Scientist: The target is small ribosomal subunit protein bS6, from Bacteria candidate phyla: MGVNQRRNPMSQYEIAVLYHPDLEVDLTKAEEKVTKLFTSNGGKVVATDNWGKRKLAYTIKKQDHAVYVFYTVELPGEALQKIESTLNITDEVIRYLITKPDLKAIAKAEAAKAEKAKKAAERGDRDDEDDNDSDEA

The starting design is an 88-residue minibinder: GILTRLYMNVYFDLGDIYDEHIPIPIEIERRGKIFNLEIYLPERILEEFRRELPAFLNLLAAKLERKFGEKITVSNLRYEIYAYKEPQ

The two are predicted to dock like this:
Amino acid sequence: MGVNQRRNPMSQYEIAVLYHPDLEVDLTKAEEKVTKLFTSNGGKVVATDNWGKRKLAYTIKKQDHAVYVFYTVELPGEALQKIESTLNITDEVIRYLITKPDLKAIAKAEAAKAEKAKKAAERGDRDDEDDNDSDEA
Amino acid sequence: GILTRLYMNVYFDLGDIYDEHIPIPIEIERRGKIFNLEIYLPERILEEFRRELPAFLNLLAAKLERKFGEKITVSNLRYEIYAYKEPQ
Repeated sequence: MGVNQRRNPMSQYEIAVLYHPDLEVDLTKAEEKVTKLFTSNGGKVVATDNWGKRKLAYTIKKQDHAVYVFYTVELPGEALQKIESTLNITDEVIRYLITKPDLKAIAKAEAAKAEKAKKAAERGDRDDEDDNDSDEA
Repeated sequence: GILTRLYMNVYFDLGDIYDEHIPIPIEIERRGKIFNLEIYLPERILEEFRRELPAFLNLLAAKLERKFGEKITVSNLRYEIYAYKEPQ
């Protein structure tokens, strides 16, 4: 049983990684680098789905193809920022997309709600920020 | 046809326009072979997102193809971007 840190719940993410197409013949080291990035940040790789080299609908970084690998990983939410930062500077990775599939129209709705409230206020009717942070015991 | 809705937060690198990693909420409504995307993002990243849109659409189509087990390409995607203002 861990300490009472709320910021440690694990969530499941799907991470699509596009590797440089030249790595099709020798992807092992690149995949090890990426999966170690996940596990070294407290993650657990639940599934790996290598789709091989595929043609891109649009050129990315001057490439017409990429090696597509999909990872399903369980990660603590705070690990995500470091994983993204590292993927951004990983030469073998030409792009990635991280998704959390169960969610939240809530984040969308909150953004739209804020814009709608701003327009409704127009000027001068601006009152409470929400101090309604959830209070979990 | 059958109407299917999906909601997800997407984390997609847009360079260094914003120092924080912002989830991008997306609502996806499938009607037949067409996936209609509603993409919500702060106005300040809109121009960079537009420059990266081809890469975004490639990756999203692949994820949808994996999820549904059907051939899905960028040509099956329609999108609208809803940009909102954030206070600084």

Where do they meet?

Colleague: The binder's first strand pairs with the target's backbone at Ile98 and Lys100, and the following loop reaches target Glu84 and Asn88. The binder's helix lies across the target's sheet, covering Leu18, Trp51, Phe70 and Leu97, with charged Glu14, Asp49, Arg54 and Arg95 nearby. Nothing here is measured in a lab: the structures are predicted, and each outcome is a computed judgement of the interface.

Scientist: Relative to the starting design, is the Arg66→Leu variant a tighter or a looser binder?

Colleague: Looser, by prediction. Arg66, on the binder's helix, forms salt bridges with target Glu14 and Asp49 and rests against Trp51 and Phe70. Leucine still touches the rings but cannot pair with the acids, which probably explains the loss.

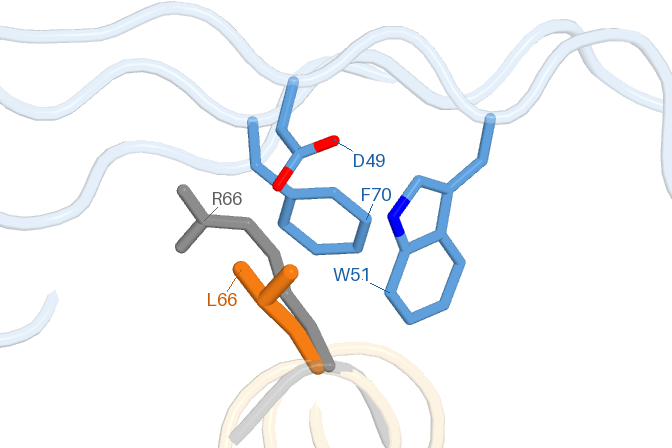
Arg66→Leu, with the old side chain in gray, the new one in orange, and target Asp49, Trp51 and Phe70 in blue. Here and below, any dashes link polar atoms that lie close in one sampled model; the discussion ignores those that don't recur across predictions.

Scientist: Tighter or looser binding after Phe12→Pro/His21→Asp?

Colleague: Much looser is the prediction. In the binder's loop, Phe12 lies against target Arg95 and Leu97, while binder His21 touches target Gln81 and hydrogen-bonds to Glu84. Aspartate might repel that glutamate, but the variant cannot be placed reliably, and neither mutation can be singled out.

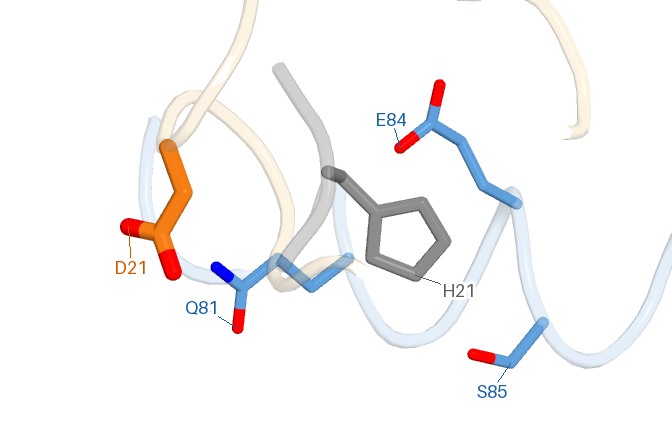
His21→Asp, overlaid on the earlier pose, with target Gln81, Glu84 and Ser85.

Scientist: True or false: Phe56→Val/Leu59→Tyr strengthens binding.

Colleague: False; predicted binding gets far weaker. Both sit on the binder's helix, where Phe56 meets target Leu97, and Leu59 nestles among target Leu18, Arg95, Tyr96 and Leu97. Shrinking one and enlarging the other may spoil a close hydrophobic fit, though the new arrangement is uncertain.

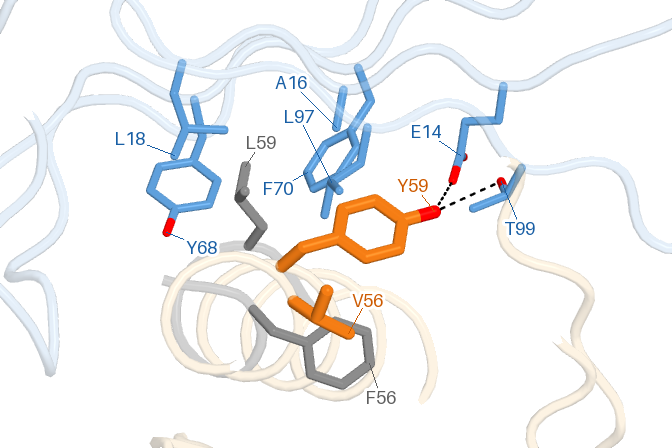
Phe56→Val/Leu59→Tyr, with target Ala16, Leu18, Phe70 and Leu97.

Scientist: What is your best estimate: does Phe12→Pro/Lys85→Pro strengthen, weaken or preserve binding?

Colleague: Weakens, by this estimate. Proline at binder position 12 only grazes target Leu97 and gives up Arg95, although binder Tyr11 picks up target Tyr13. Binder loop position 85 has no lasting contact either way. The lost ring is a plausible cause, but either proline could also distort the backbone.

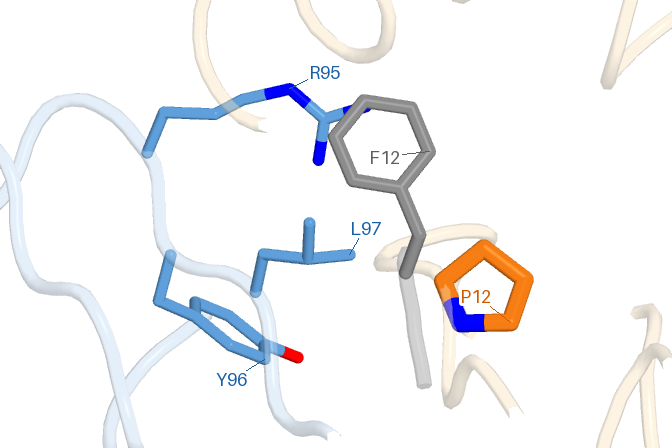
Phe12→Pro, with target Arg95, Tyr96 and Leu97.

Scientist: How does Phe12→Pro/Asn58→His alter the way the binder recognises the target?

Colleague: Predicted recognition worsens. Besides removing the Phe12 ring, this replaces a binder helix residue that touches target Leu56 and hydrogen-bonds to the backbone of Ala57 and Tyr58. Histidine may not match that geometry, but there is no dependable structure to check.

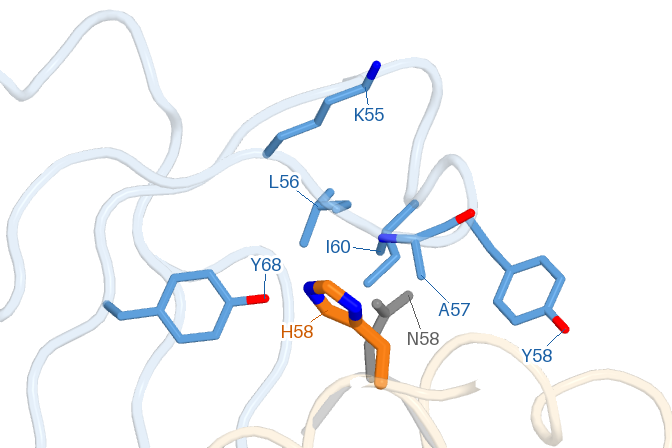
Asn58→His, overlaid on the earlier pose, with target Leu56, Ala57 and Tyr58.

Scientist: Is Tyr11→Leu/Val74→Tyr tighter or looser than the starting design?

Colleague: Looser, as modelled. On the binder's strand, Leu11 keeps the backbone bond to target Ile98 and the contact with Leu80, and adds Glu84. In a binder loop, Tyr74 keeps target Tyr58 but loses Ala57. The binder shifts, and despite new contacts elsewhere, its Phe12 leaves target Arg95 and Leu97, which may be the cost.

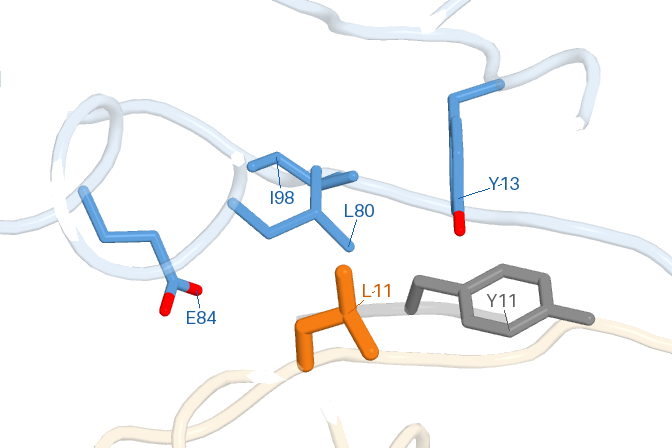
Tyr11→Leu, with target Tyr13, Leu80, Glu84 and Ile98.

Scientist: Tighter or looser after Tyr11→Met alone?

Colleague: Looser again, in the prediction. The binder moves, and methionine touches target Glu84 instead of Leu80 and Ile98, losing the backbone bond too. The tyrosine ring seems to help hold the binder in position.

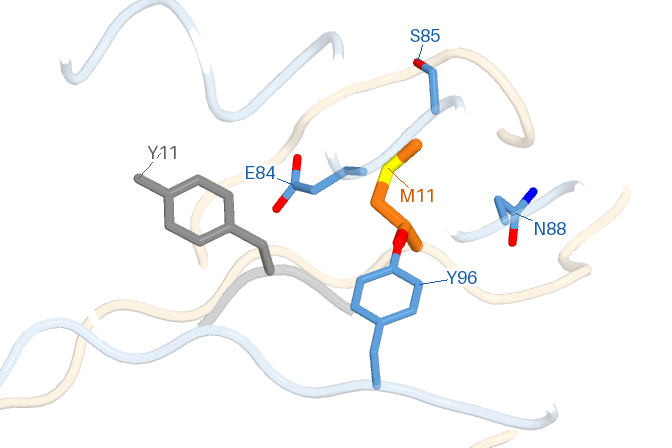
Tyr11→Met, with target Glu84, Ser85, Asn88 and Tyr96.

Scientist: True or false: Val10→Tyr/Pro87→Glu strengthens binding.

Colleague: False; computed binding is much weaker. Val10, on the binder's strand, sits against target Leu97, while binder loop residue Pro87 makes no regular contact. Tyrosine may be too bulky there, but no trustworthy placement emerges to confirm it.

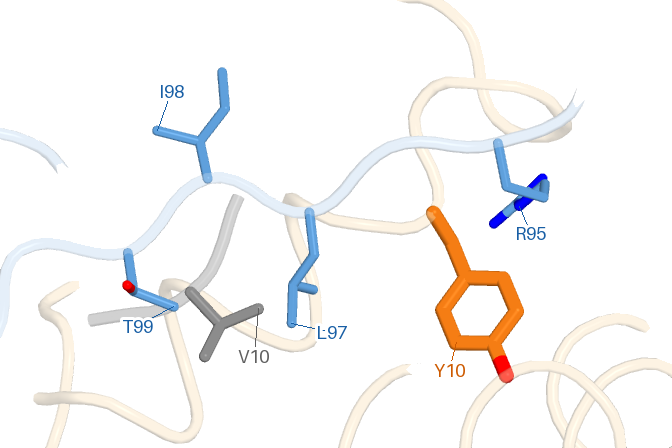
Val10→Tyr, overlaid on the earlier pose, with target Leu97, Ile98 and Thr99.

Scientist: Would you estimate that Asn9→Glu/His21→Leu strengthens, weakens or preserves binding?

Colleague: Roughly preserves it, by prediction. Binder Glu9 retains the strand's bond to target Lys100, which needs only backbone, and touches Ala105, but approaches negatively charged Asp102. Binder Leu21 loses the hydrogen bond to target Glu84 while leaning on it and Leu80. Gains and losses may cancel, and the starting design remains the current lead.

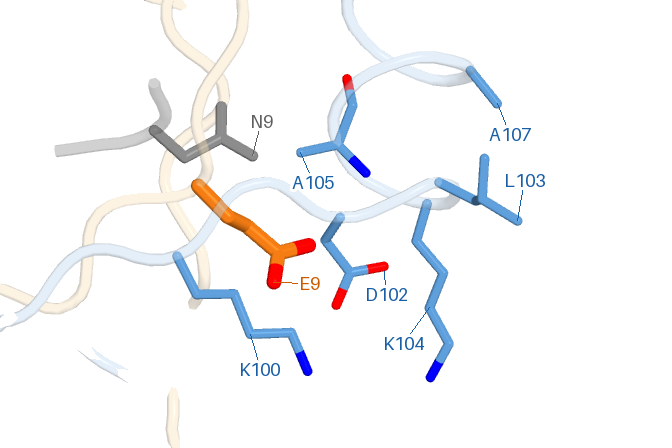
Asn9→Glu, with target Lys100, Asp102 and Ala105.

Scientist: How does Phe12→Leu alter recognition?

Colleague: It worsens in the model. Leucine makes a backbone hydrogen bond to target Glu84, but the packing against Arg95 and Leu97 disappears. The binder shifts, and its Asp13 loses a backbone bond to target Arg95. This single mutation suggests that the ring's shape matters beyond being hydrophobic.

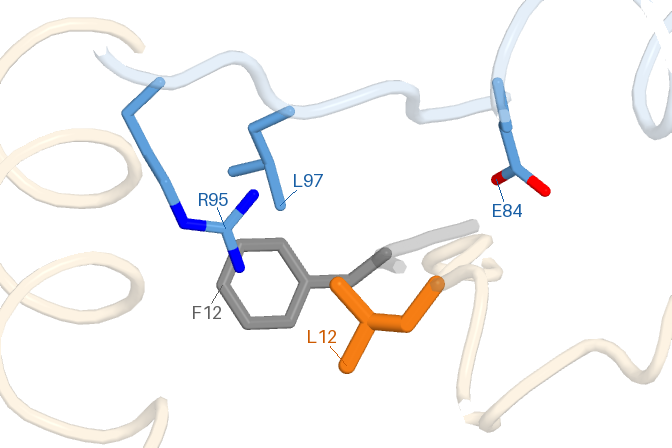
Phe12→Leu, with target Glu84, Arg95 and Leu97.

Scientist: Relative to the current lead, is Lys63→Leu/Arg66→Lys tighter or looser?

Colleague: Far tighter, by prediction, and it becomes the current lead. On the binder's helix, Lys63 pairs with target Glu14 and hydrogen-bonds to Thr99; leucine instead settles against target Ala16, Phe70 and Leu97. Binder Lys66 loses target Glu14 but keeps the Asp49 salt bridge and both aromatic contacts, and binder Asp13 gains a salt bridge to target Arg95. Covering the hydrophobic patch while keeping a charge beside it probably helps, though the mutations' shares are unknown.

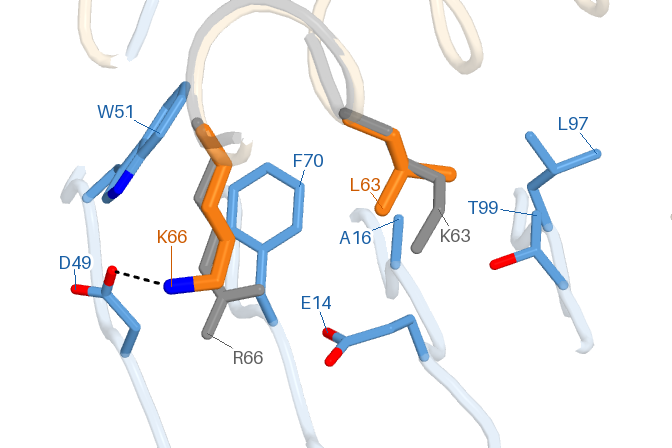
Lys63→Leu/Arg66→Lys, with target Glu14, Ala16, Asp49, Trp51, Phe70 and Leu97.

Scientist: Tighter or looser after adding Met8→Phe/Val10→Arg?

Colleague: Far looser, as computed. In the lead, both binder strand residues touch target Thr99, and Val10 also meets target Leu97. The variant docks differently, with phenylalanine just brushing target Ile98 and Thr99 and arginine finding no stable partner. A long, charged side chain likely suits this snug spot poorly, but either mutation could contribute.

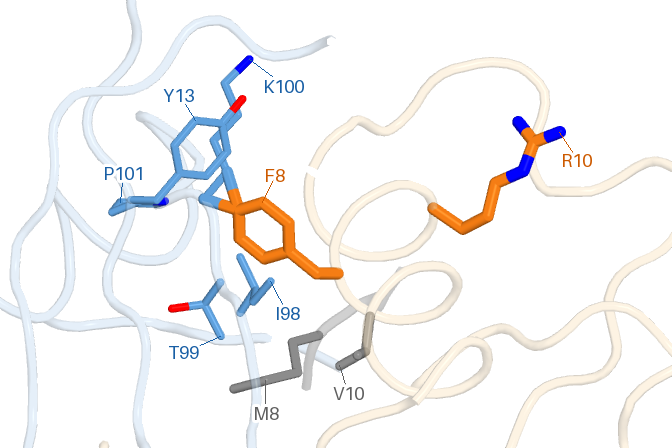
Met8→Phe/Val10→Arg, with target Ile98, Thr99 and Lys100.

Scientist: True or false: Phe12→Pro/His21→Lys strengthens binding.

Colleague: False; it is predicted to be much weaker. Proline hardly reaches target Leu97, and lysine lies against Gln81 and Glu84 without histidine's hydrogen bond. Binder Asp13 also loses its salt bridge and backbone bond to target Arg95. The binder's helix gains contacts, apparently too little to offset the loosened loop.

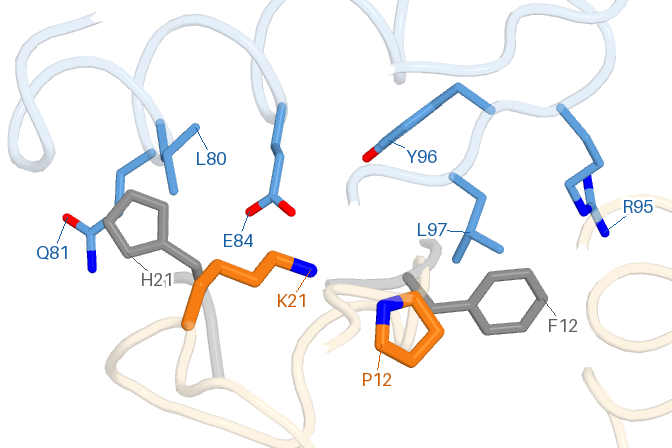
Phe12→Pro/His21→Lys, with target Gln81, Glu84, Arg95 and Leu97.

Scientist: Your best estimate for Pro23→Asp/Thr73→Lys: does it strengthen, weaken or preserve binding?

Colleague: Strengthens, by this estimate, and both mutations join the current lead. Neither binder loop position touches the target consistently, before or after. Binder Val74 regains target Ala57, while binder Val10 loses target Leu97. The contacts do not explain the gain.

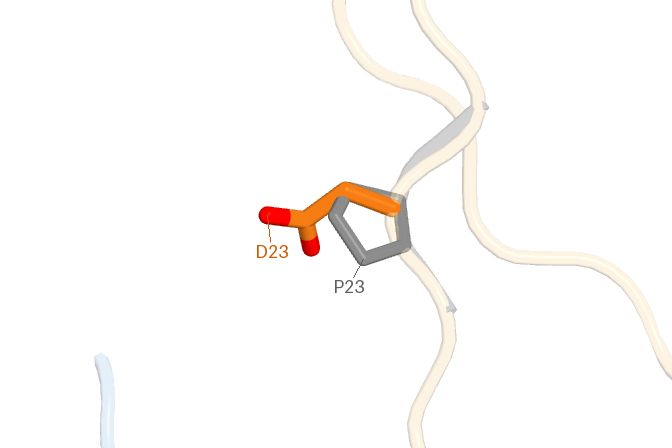
Pro23→Asp, with no target residue near enough to draw.

Scientist: How does Ala55→Tyr/Leu63→Phe alter recognition?

Colleague: Modelled recognition worsens sharply. On the binder's helix, Tyr55 meets target Ile60 and Arg95 as alanine does, and binder Phe63 extends leucine's contacts to target Ile15 and Thr99. But binder Phe12 and Asp13 lose contacts with target Arg95. The added bulk may dislodge the loop, so touching more residues need not mean a better fit.

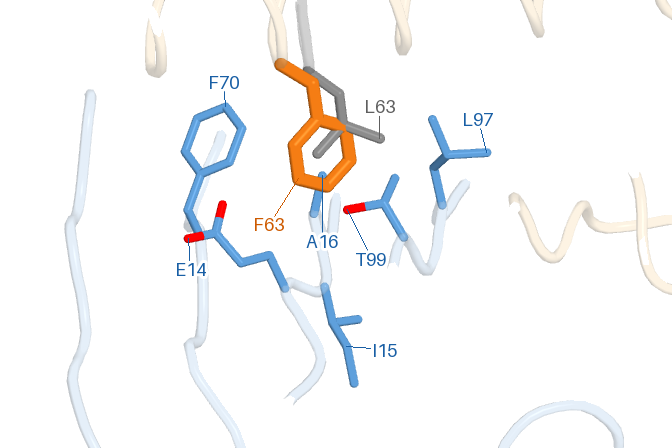
Leu63→Phe, with target Ile15, Ala16, Phe70, Leu97 and Thr99.

Scientist: Against the current lead, is Tyr7→Met/Glu65→Leu tighter or looser?

Colleague: Much looser, the prediction says. On the binder's strand, Met7 keeps a backbone bond to target Asp102 but trades Ile106 and Ala109 for Ala105. On its helix, Leu65 still touches target Trp51 but forfeits the salt bridge to Arg54. Either loss could matter.

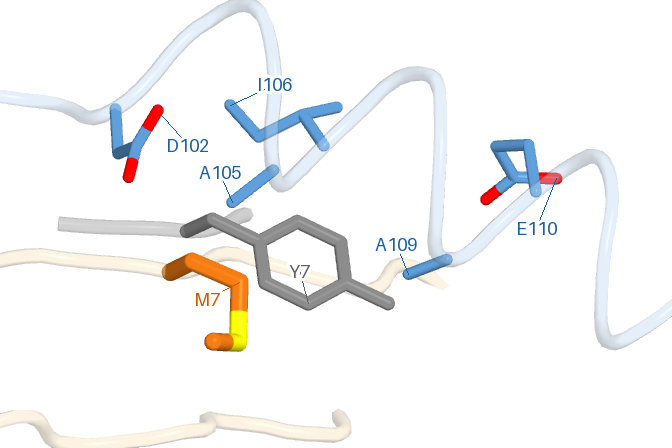
Tyr7→Met, with target Asp102, Ala105, Ile106 and Ala109.

Scientist: Tighter or looser after Asp13→Gly?

Colleague: Tighter, as predicted, making this the current lead. In the binder's loop, aspartate has a salt bridge and a backbone bond to target Arg95. Glycine instead makes backbone hydrogen bonds to target Glu84, Asn88 and Tyr96. Binder Phe12 gains a backbone bond to target Glu84 as binder His21 loses its own bond there, and binder Val10 recovers target Leu97. Glycine's small size and flexibility probably let the loop sit closer.

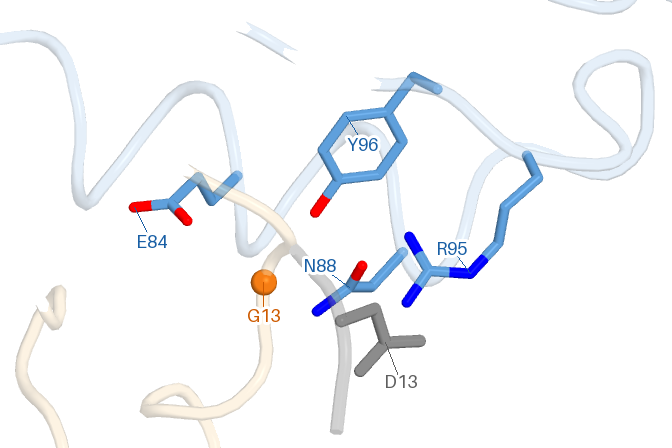
Asp13→Gly, with target Glu84, Asn88, Arg95 and Tyr96.

Scientist: Which design is best overall?

Colleague: The one carrying Asp13→Gly/Pro23→Asp/Lys63→Leu/Arg66→Lys/Thr73→Lys. It is predicted to bind far better than the start, with a confidently modelled interface: GILTRLYMNVYFGLGDIYDEHIDIPIEIERRGKIFNLEIYLPERILEEFRRELPAFLNLLAALLEKKFGEKIKVSNLRYEIYAYKEPQ

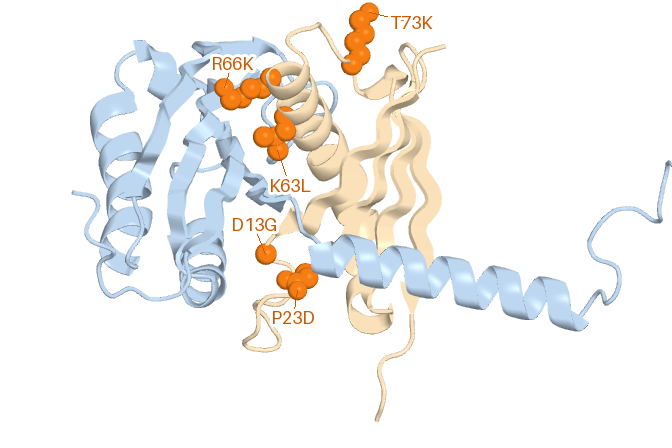
The final complex, with the target in pale blue, the binder in pale orange, and side chains that differ from the start as orange spheres.

Scientist: So what does this target want from a binder?

Colleague: The predictions favor a strand paired with target Ile98 and Lys100, with compact Val10 and aromatic Tyr11 on the binder. In the next loop, they favor Phe12 against target Arg95 and Leu97, followed by glycine for backbone hydrogen bonding.

On the binder's helix, they favor small Ala55, with hydrophobic Phe56, Leu59 and Leu63 over the target patch formed by Ala16, Leu18, Phe70 and Leu97. Around the rim, binder Asn58 bonds to the target's backbone, binder Glu65 pairs with target Arg54, and a positive residue at binder position 66 pairs with target Asp49. Binder Asp23 and Lys73 are favored together, for unclear reasons.

Single mutations argue against replacing the binder's rings at 11 and 12 with aliphatic side chains, or removing the charge at 66. Paired mutations, less conclusively, argue against proline at 12, extra bulk at 10, 55, 59 or 63, and losing the acid at 65.